# Side-chain replacements in a minibinder against Neisseria cinerea Cas3''

The binder covers a largely helical surface of the CRISPR-associated endonuclease Cas3'' from Neisseria cinerea, where aromatic and aliphatic side chains lie among charged residues and loops. It is a 91-residue minibinder with three helices. All structures and effects reported here are computed predictions, not measurements.

Target sequence: MKVYYAHSAQGQFCNLLPYEHWQTLQSHAQNVGNSAANFAQVFDAQDIAYHTGQLHDLGKYSLEFQDRLNDGSKPVDHSTAGAKIAFECWGSIAIGKLMAFCIAGHHAGLANGAGEGDNRNTLKQRLALQFGKDIPELDSVWLQEIKLPKTLPVPPLPIPNHRRQIPHDRKPYAAADYSVRW

Starting binder sequence: GDDDDDDDVISPEDREEMKEIVLNMLRRMFRVAEKYGASPELLEEIKRVYRRVERAFNNGSNDIPLMEALGAFVEAAISLFRALNYLINNQ

In silico complex, binder last:
């Protein structure tokens, strides 16, 4: 069974170390998912954060991305795959759409995603991209390593702490006055 | 042409629900950051992201600014998570 990695590891002289020093993608996904869940517990959002963390780097399950980790000469789109899978699994509800948006936009500010194979597509355009044609095909090993529920456990919608009825046709109040109620 | 020949994947109702979810999370992030003594820089970053997300949801013209604003939201959540881990581990 092929092992997929999230990151390479380099020694003191910027040389690539043997694979035993590299973080596996399964371990990375689980660590990020668990950390996100622990943090999001205060919002009762631990389950959606866990699965967002599991999916955020799903696109690294491609030979193209693995080649880039070793000696990449060419950018590889790896944020679109997780967004597509999240939308496929849970896109019938608003939370699933939000997860897809967050995953698709996650690497926009990250060094390893910014300026690499990343394009300025909308979410609608990214969802239309095809595996094996427009973005790298995923190795089916990801299905054994990443467990996704059929039904996403979603908490009830929270009531905002400063919940107010605001008429649609009014101009907003000064942003500082309204938004300072944290 | 018909630039919207694919139906929008996000209904106005979904868009409003997404907005409420994210803005509520950002308010809660601010409270948690404040409670655990996060730096003034992180507190200000959370506020800046809140305004950016709010504008992106309200503007509605296309979803590139929204996707970028939600990317910034994720980055702020990661920064807060790292800050909380540091504070807890130094206790």
């Amino acid at each position: 069974m092929k092992v997929y990695y999230a990151h390479s590891a380099q020694g003191q002289f910027c040389n690539l170390l043997p694979y035993e020093h590299w973080q596996t993608l399964q371990s990375h996904a689980q660590n990020v998912g668990n950390s996100a869940a622990n943090f999001a517990q205060v919002f009762d959002a631990q389950d959606i954060a866990y699965h967002t963390g599991q999916l955020h780097d799903l696109g690294k399950y491609s030979l193209e991305f693995q080649d880039r980790l070793n000696d990449g000469s060419k950018p590889v789109d790896h944020s679109t795959a997780g967004a597509k899978i999240a939308f496929e699994c849970w896109g019938s509800i608003a939370i699933g759409k939000l997860m897809a948006f967050c995953i698709a936009g996650h690497h926009a500010g990250l060094a390893n995603g910014a300026g690499e194979g990343d394009n300025r597509n909308t979410l609608k355009q990214r969802l239309a991209l095809q595996f094996g044609k427009d973005i790298p095909e995923l190795d089916s090993v990801w299905l054994q390593e990443i467990k996704l529920p059929k039904t996403l456990p979603v908490p009830p919608l929270p009531i905002p702490n400063h919940r107010r009825q605001i008429p649609h046709d009014r101009k907003p109040y000064a942003a500082a006055d309204y938004s300072v109620r944290w | 042409g018909d630039d919207d020949d694919d139906d929008d994947v996000i209904s106005p109702e979904d868009r409003e629900e997404m907005k409420e979810i994210v803005l509520n999370m950002l308010r809660r992030m601010f409270r948690v950051a404040e409670k655990y003594g996060a730096s003034p820089e992180l507190l200000e970053e959370i506020k800046r992201v809140y305004r950016r997300v709010e504008r992106a949801f309200n503007n509605g013209s296309n979803d590139i600014p929204l996707m970028e604003a939600l990317g910034a939201f994720v980055e702020a959540a990661i920064s807060l998570f790292r800050a909380l881990n540091y504070l807890i581990n130094n206790q």

Replacements are always in the binder, and each variant is made from, and compared with, the best design so far.

(1) The binder receives I10Y, in the loop before helix 1, and the predicted outcome for binding is essentially no change. Tyrosine lies against target K97 and F101 just as isoleucine does, so the ring seems to add little. I10 is retained.

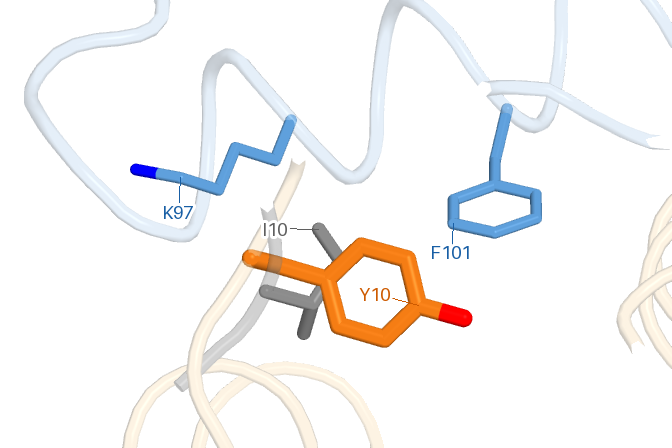
I10Y beside target K97 and F101, with the old side chain gray, the new one orange and target residues blue. Only one of the repeated predictions is pictured each time, with dashes for its possible hydrogen bonds; the text goes by what most predictions agree on, which may be fewer bonds.

(2) With I21F in helix 1 and F81M in helix 3, predicted binding appears enhanced. F21 keeps the contacts of isoleucine with target I95, L98 and L157 and also reaches I48, while M81 takes over those with target S35 and F39. The larger ring may fill this hydrophobic patch better, but the binder also shifts, and neither replacement is tested alone. Both are carried forward.

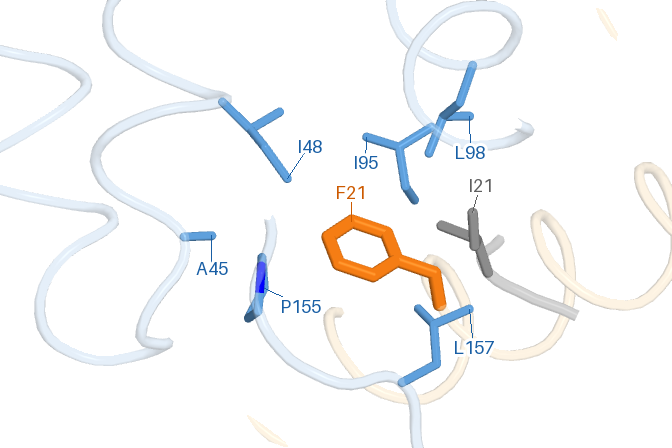
I21F among target A45, I48, I95, L98, P155 and L157.

(3) The computed outcome of E17D in helix 1 and A77R in helix 3 is a large loss of engagement with the target. Binder E17 rests on target A94 and L157, whereas the shorter aspartate only grazes A94, I159 and N161. Binder A77 meets target F39, but arginine finds no lasting partner, and binder L80 also leaves that ring. Lost reach and a bulky charge beside an aromatic surface are both plausible causes.

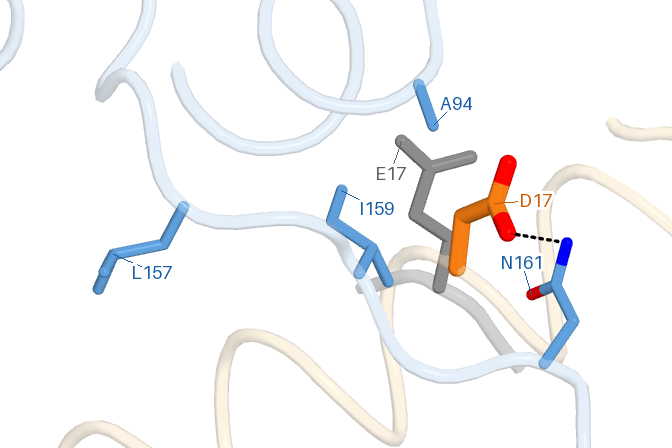
E17D with target A94, L157, I159 and N161.

(4) Introduced into helix 1 of the best design so far, M29Q produces a loss in predicted binding. Both side chains touch target F43, although the binder moves. Glutamine is similar to methionine in length, so its polar amide is probably a poorer partner for the phenyl ring.

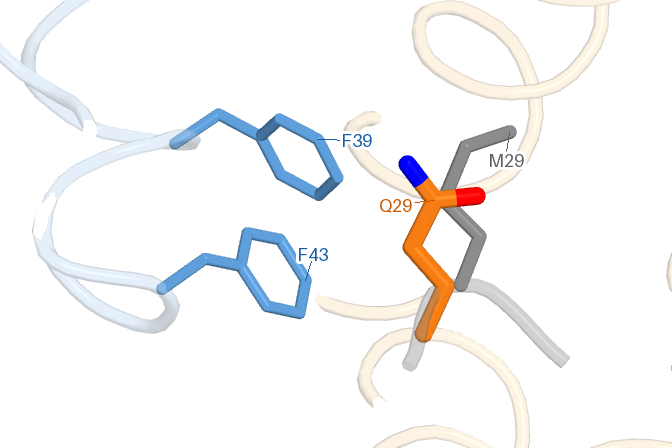
M29Q near target F39 and F43.

(5) For D14R, L26M and R27K in helix 1, with I64L in the loop before helix 3, the direction of predicted binding is sharply downward. Beforehand, binder D14 forms a salt bridge with target K97, binder R27 and, faintly, L26 meet target W182, and binder I64 meets target N121. The variant cannot be placed reliably, so its contacts are unknown. Charge reversal opposite the lysine is a reasonable suspect, though it is not isolated.

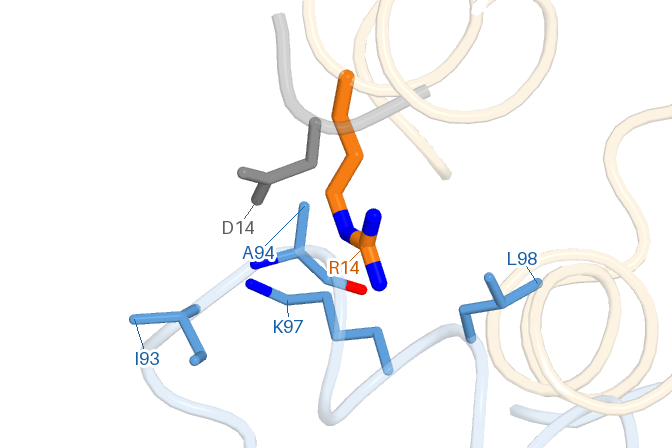
D14R, with the variant overlaid on the earlier design's pose, near target I93, A94, K97 and L98.

(6) Following M18F, F21V and N24D in helix 1 and G71R in helix 3, the modelled complex is much less stable. Position 18 exchanges target F101 for K97, and the small V21 no longer reaches target I48. D24 stays on target P158, while R71 only brushes target A108. Poorer hydrophobic fit along helix 1 may be responsible, and a new salt bridge from binder R28 to target D44 does not compensate.

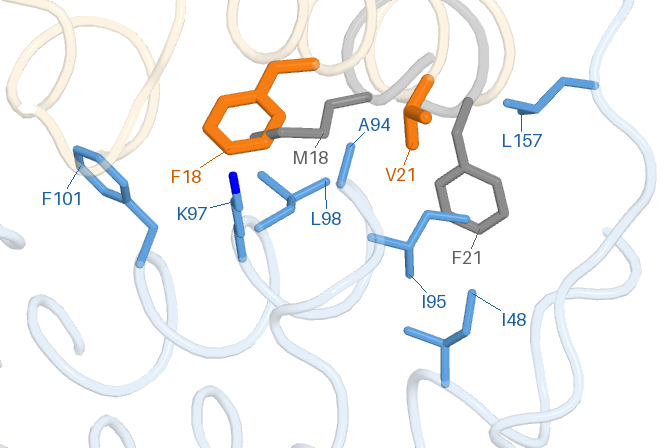
F21V and M18F with target I48, A94, I95, K97, L98, F101 and L157.

(7) The replacement E13D is made in helix 1, and the expected outcome for binding is no appreciable change. Neither acid holds a persistent contact with the target, which probably explains why shortening the side chain matters little. E13 is retained.

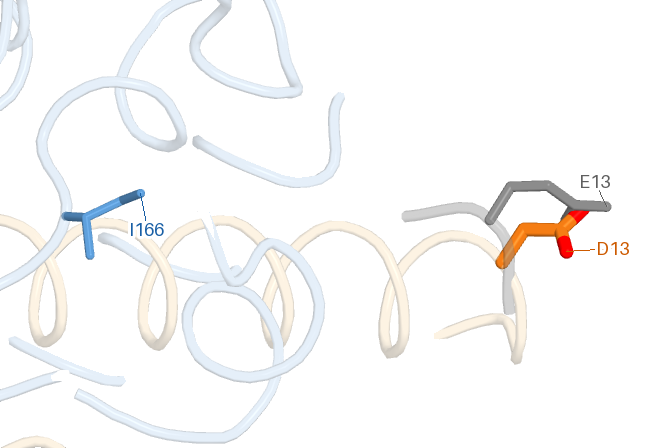
E13D with target I166.

(8) In the presence of E20D in helix 1, E54K in helix 2, and M67E and M81E in helix 3, computed binding appears diminished. Binder M67 spans target F101, A104 and T122, but glutamate keeps only F101. E81 keeps target F39 and loses S35. Since positions 20 and 54 make little or no contact in either form, exchanging the nonpolar methionines for charges is the likelier cause.

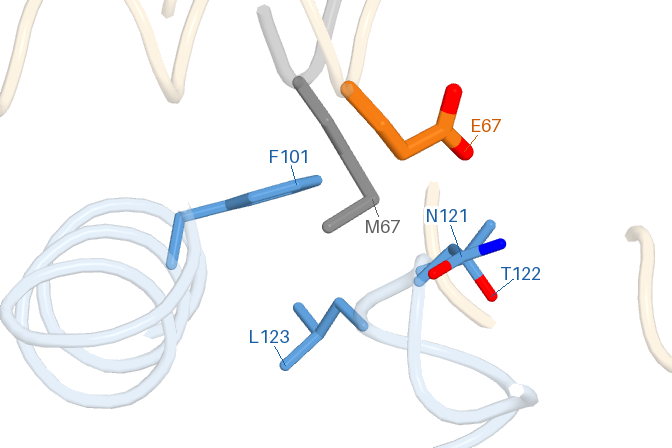
M67E, with the old binder overlaid on the new pose, near target F101, N121, T122 and L123.

(9) The predicted outcome of M29W in helix 1 is a large loss of engagement. Tryptophan settles against target F39 instead of F43, the binder shifts, and its L80 loses contact with that same F39. Taken with variant 4, this suggests that position 29 is sensitive to bulk as well as polarity.

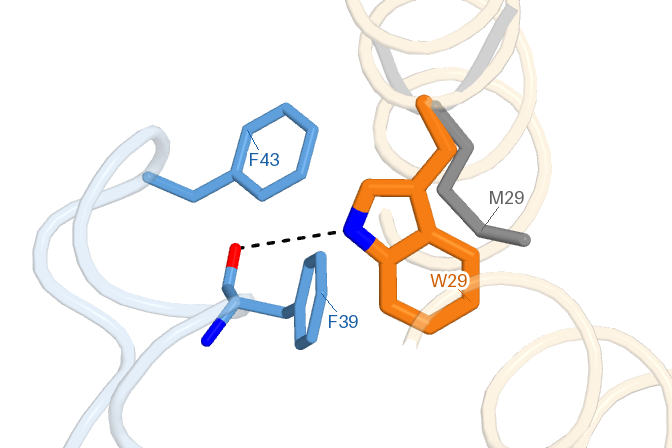
M29W near target F39 and F43.

(10) Introduced into the loop before helix 1, V9L produces a gain in predicted binding. Valine touches target F87 and K124, and leucine keeps both while extending to target L123 and L127 as the binder adjusts. Its added reach probably lets the loop engage these hydrophobic side chains. The effect belongs to this replacement alone, and it is carried forward.

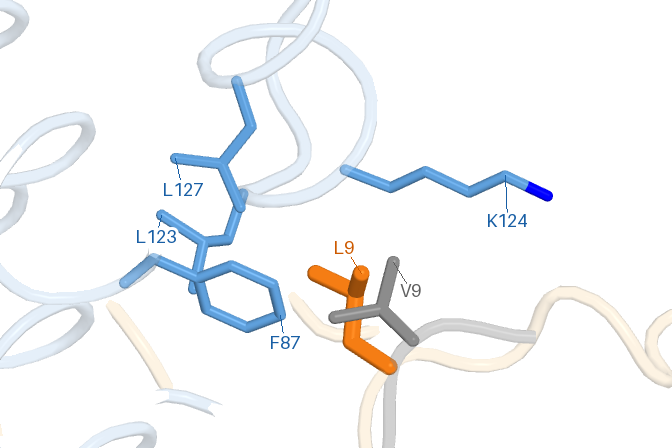
V9L among target F87, L123, K124 and L127.

(11) For D63F in the loop before helix 3 and L80W within that helix, modelled binding moves downward. Position 63 stays on target F101, but W80 gives up the contact of leucine with target F39. Binder D4 and D6 gain hydrogen bonds to target T122 and L123, respectively, while binder L9 leaves target F87. Tryptophan may be too large here, although the two effects cannot be separated.

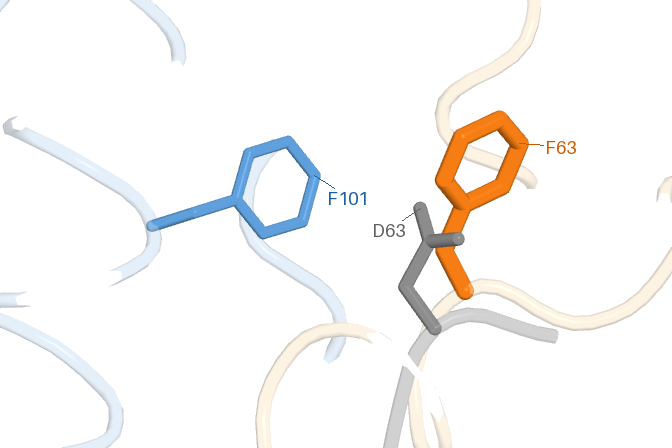
D63F beside target F101.

(12) Following R27Y in helix 1 and Y50E in helix 2, the complex is predicted to be about equally stable. Binder R27 skims target Y178, V180 and W182, and binder Y50 rests on the last of these. Afterward, Y27 meets target R164, Q165 and I166, and E50 also meets that isoleucine. One set of contacts seems to substitute for another, and neither replacement is kept.

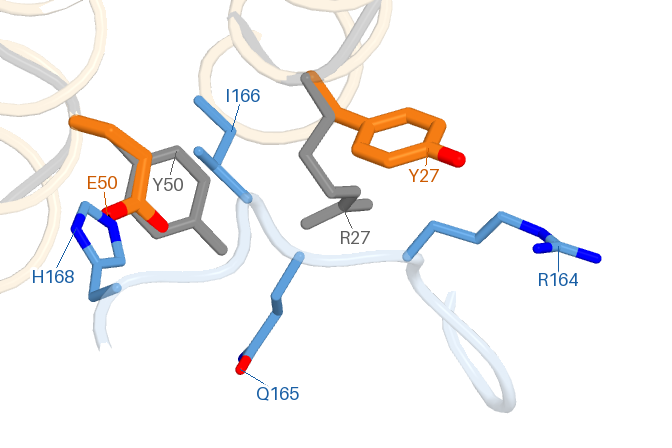
R27Y and Y50E, with the old binder overlaid on the new pose, near target R164, Q165, I166 and H168.

(13) The binder receives D63Y in the loop before helix 3 and E68W within it, and the predicted outcome for binding is a decline. Y63 keeps target F101 and adds T122, while W68 reaches target A108 where glutamate has no stable partner. The binder shifts, but these added contacts do not explain the decline.

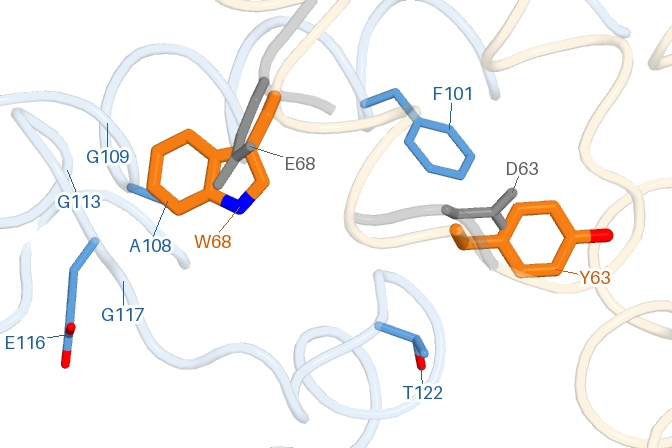
E68W and D63Y with target residues including F101, A108 and T122.

(14) With M18E and R28S in helix 1, D63Q in the loop before helix 3 and E75Q in that helix, predicted binding appears greatly diminished. No dependable arrangement of the complex emerges. In the best design so far, M18 lies among target A94, K97, L98 and F101, and binder R28 hydrogen-bonds to the backbone of target V42 and F43. Binder D63 touches target F101, and binder E75 grazes target H106. Burying a charge at 18 or losing reach at 28 could each be costly.

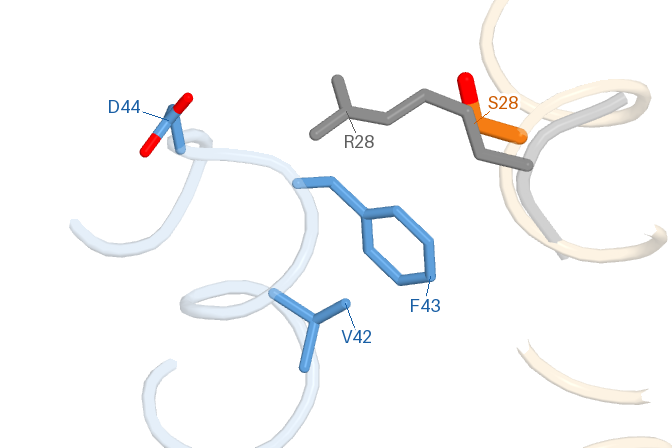
R28S, with the variant overlaid on the earlier design's pose, near target V42, F43 and D44.

(15) The computed outcome of L9V in the first loop, with M18Y, E20W and F30W in helix 1, is a large loss of engagement. V9 holds none of the contacts of leucine. Y18 hydrogen-bonds to the backbone of target A94 and I95 but leaves target F101, as does binder L66. W20 still just brushes target P158, and W30 stays on target W182, so positions 9 and 18 are the likelier sources of the loss.

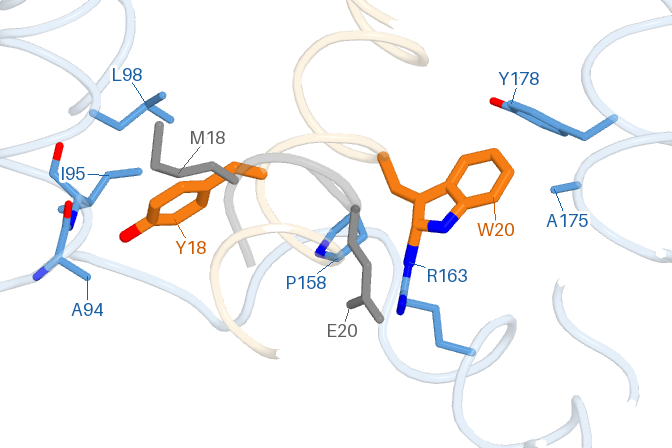
M18Y and E20W with target residues including A94, I95, L98 and P158.

(16) Introduced together, L9K in the first loop, E20R in helix 1, E54M in helix 2 and F73H in helix 3 produce a large loss in predicted binding. None of the new side chains keeps a regular contact. Position 9 abandons target F87, L123, K124 and L127, and position 73 leaves target C102, whereas 20 and 54 have little to lose. Lysine is presumably ill suited to a hydrophobic patch bordered by another lysine, though its share is unknown.

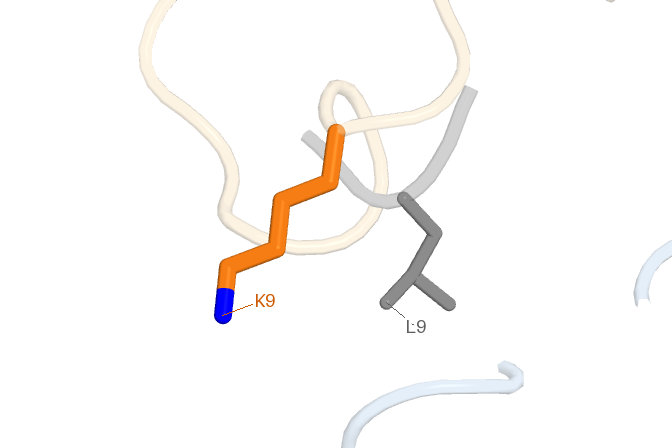
L9K, with the old binder overlaid on the new pose and no target residue near enough to draw.

(17) For R31A in helix 1, I64E in the loop before helix 3, and V74A and E75D in that helix, the direction of predicted binding is upward. Where glutamate only grazes target H106, D75 rests against it and hydrogen-bonds to the backbone of target H107. A74 stays on target C102, E64 lets go of target N121 and T122, and position 31 has no lasting contact in either form. In the shifted complex, binder D6 gains target F101 and L123. Shorter side chains may let helix 3 sit closer, but no replacement can be credited individually. All four are carried forward.

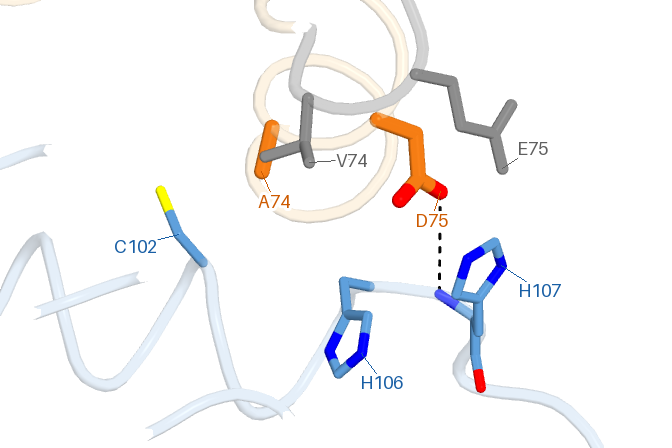
E75D and V74A with target C102, H106 and H107.

(18) Following F73Y in helix 3, the modelled complex is about equally stable. Tyrosine touches target C102 more lightly than phenylalanine does, while binder M25 gains contact with target F43. The hydroxyl brings no evident benefit, and F73 is retained.

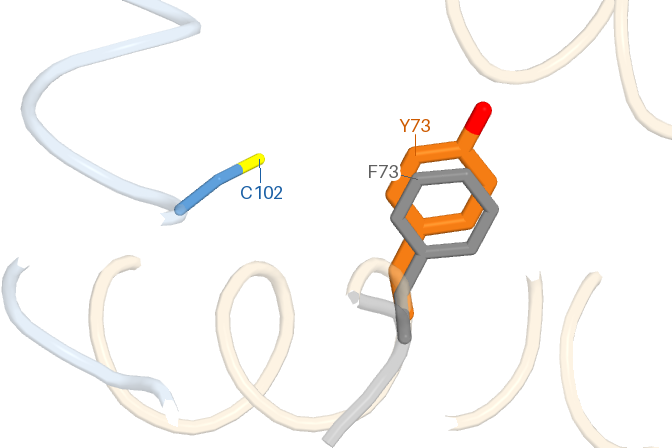
F73Y beside target C102.

The best design overall is variant 17, which carries V9L, I21F, R31A, I64E, V74A, E75D and F81M. Its predicted binding is far better than that of the starting design, and its interface is modelled with confidence.

Final binder sequence: GDDDDDDDLISPEDREEMKEFVLNMLRRMFAVAEKYGASPELLEEIKRVYRRVERAFNNGSNDEPLMEALGAFADAAISLMRALNYLINNQ

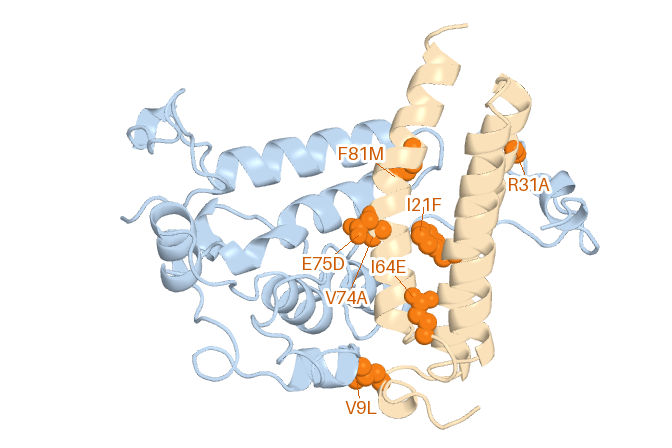
The whole final complex, with the target pale blue, the binder pale orange and side chains that differ from the start as orange spheres.

The predictions favor a binder that covers the target's hydrophobic patches with nonpolar side chains of matching size. Binder M18, F21, V22, L66, M67 and L70 cover the region around target I95, L98 and F101, while binder M29 and M81 cover the region of target F39 and F43. The clearest evidence, from single replacements, supports leucine over valine at 9, facing target F87, L123 and L127, and methionine over glutamine or tryptophan at 29. Binder F21, A74, D75 and M81 are supported only in combinations.

Around this core, the favored design pairs binder D8 with target K124, binder D14 with target K97 and binder R28 with target D44, and binder D75 reaches the backbone of target H107. Conservative replacements at binder positions 13 and 73 are tolerated, as is tyrosine at 10. With the caution that they were tested only in groups, the changes to avoid in the binder are charges at 9, 18, 67, 77 or 81, charge reversal at 14, a small residue at 21, and aromatic rings at 18, 63 or 80.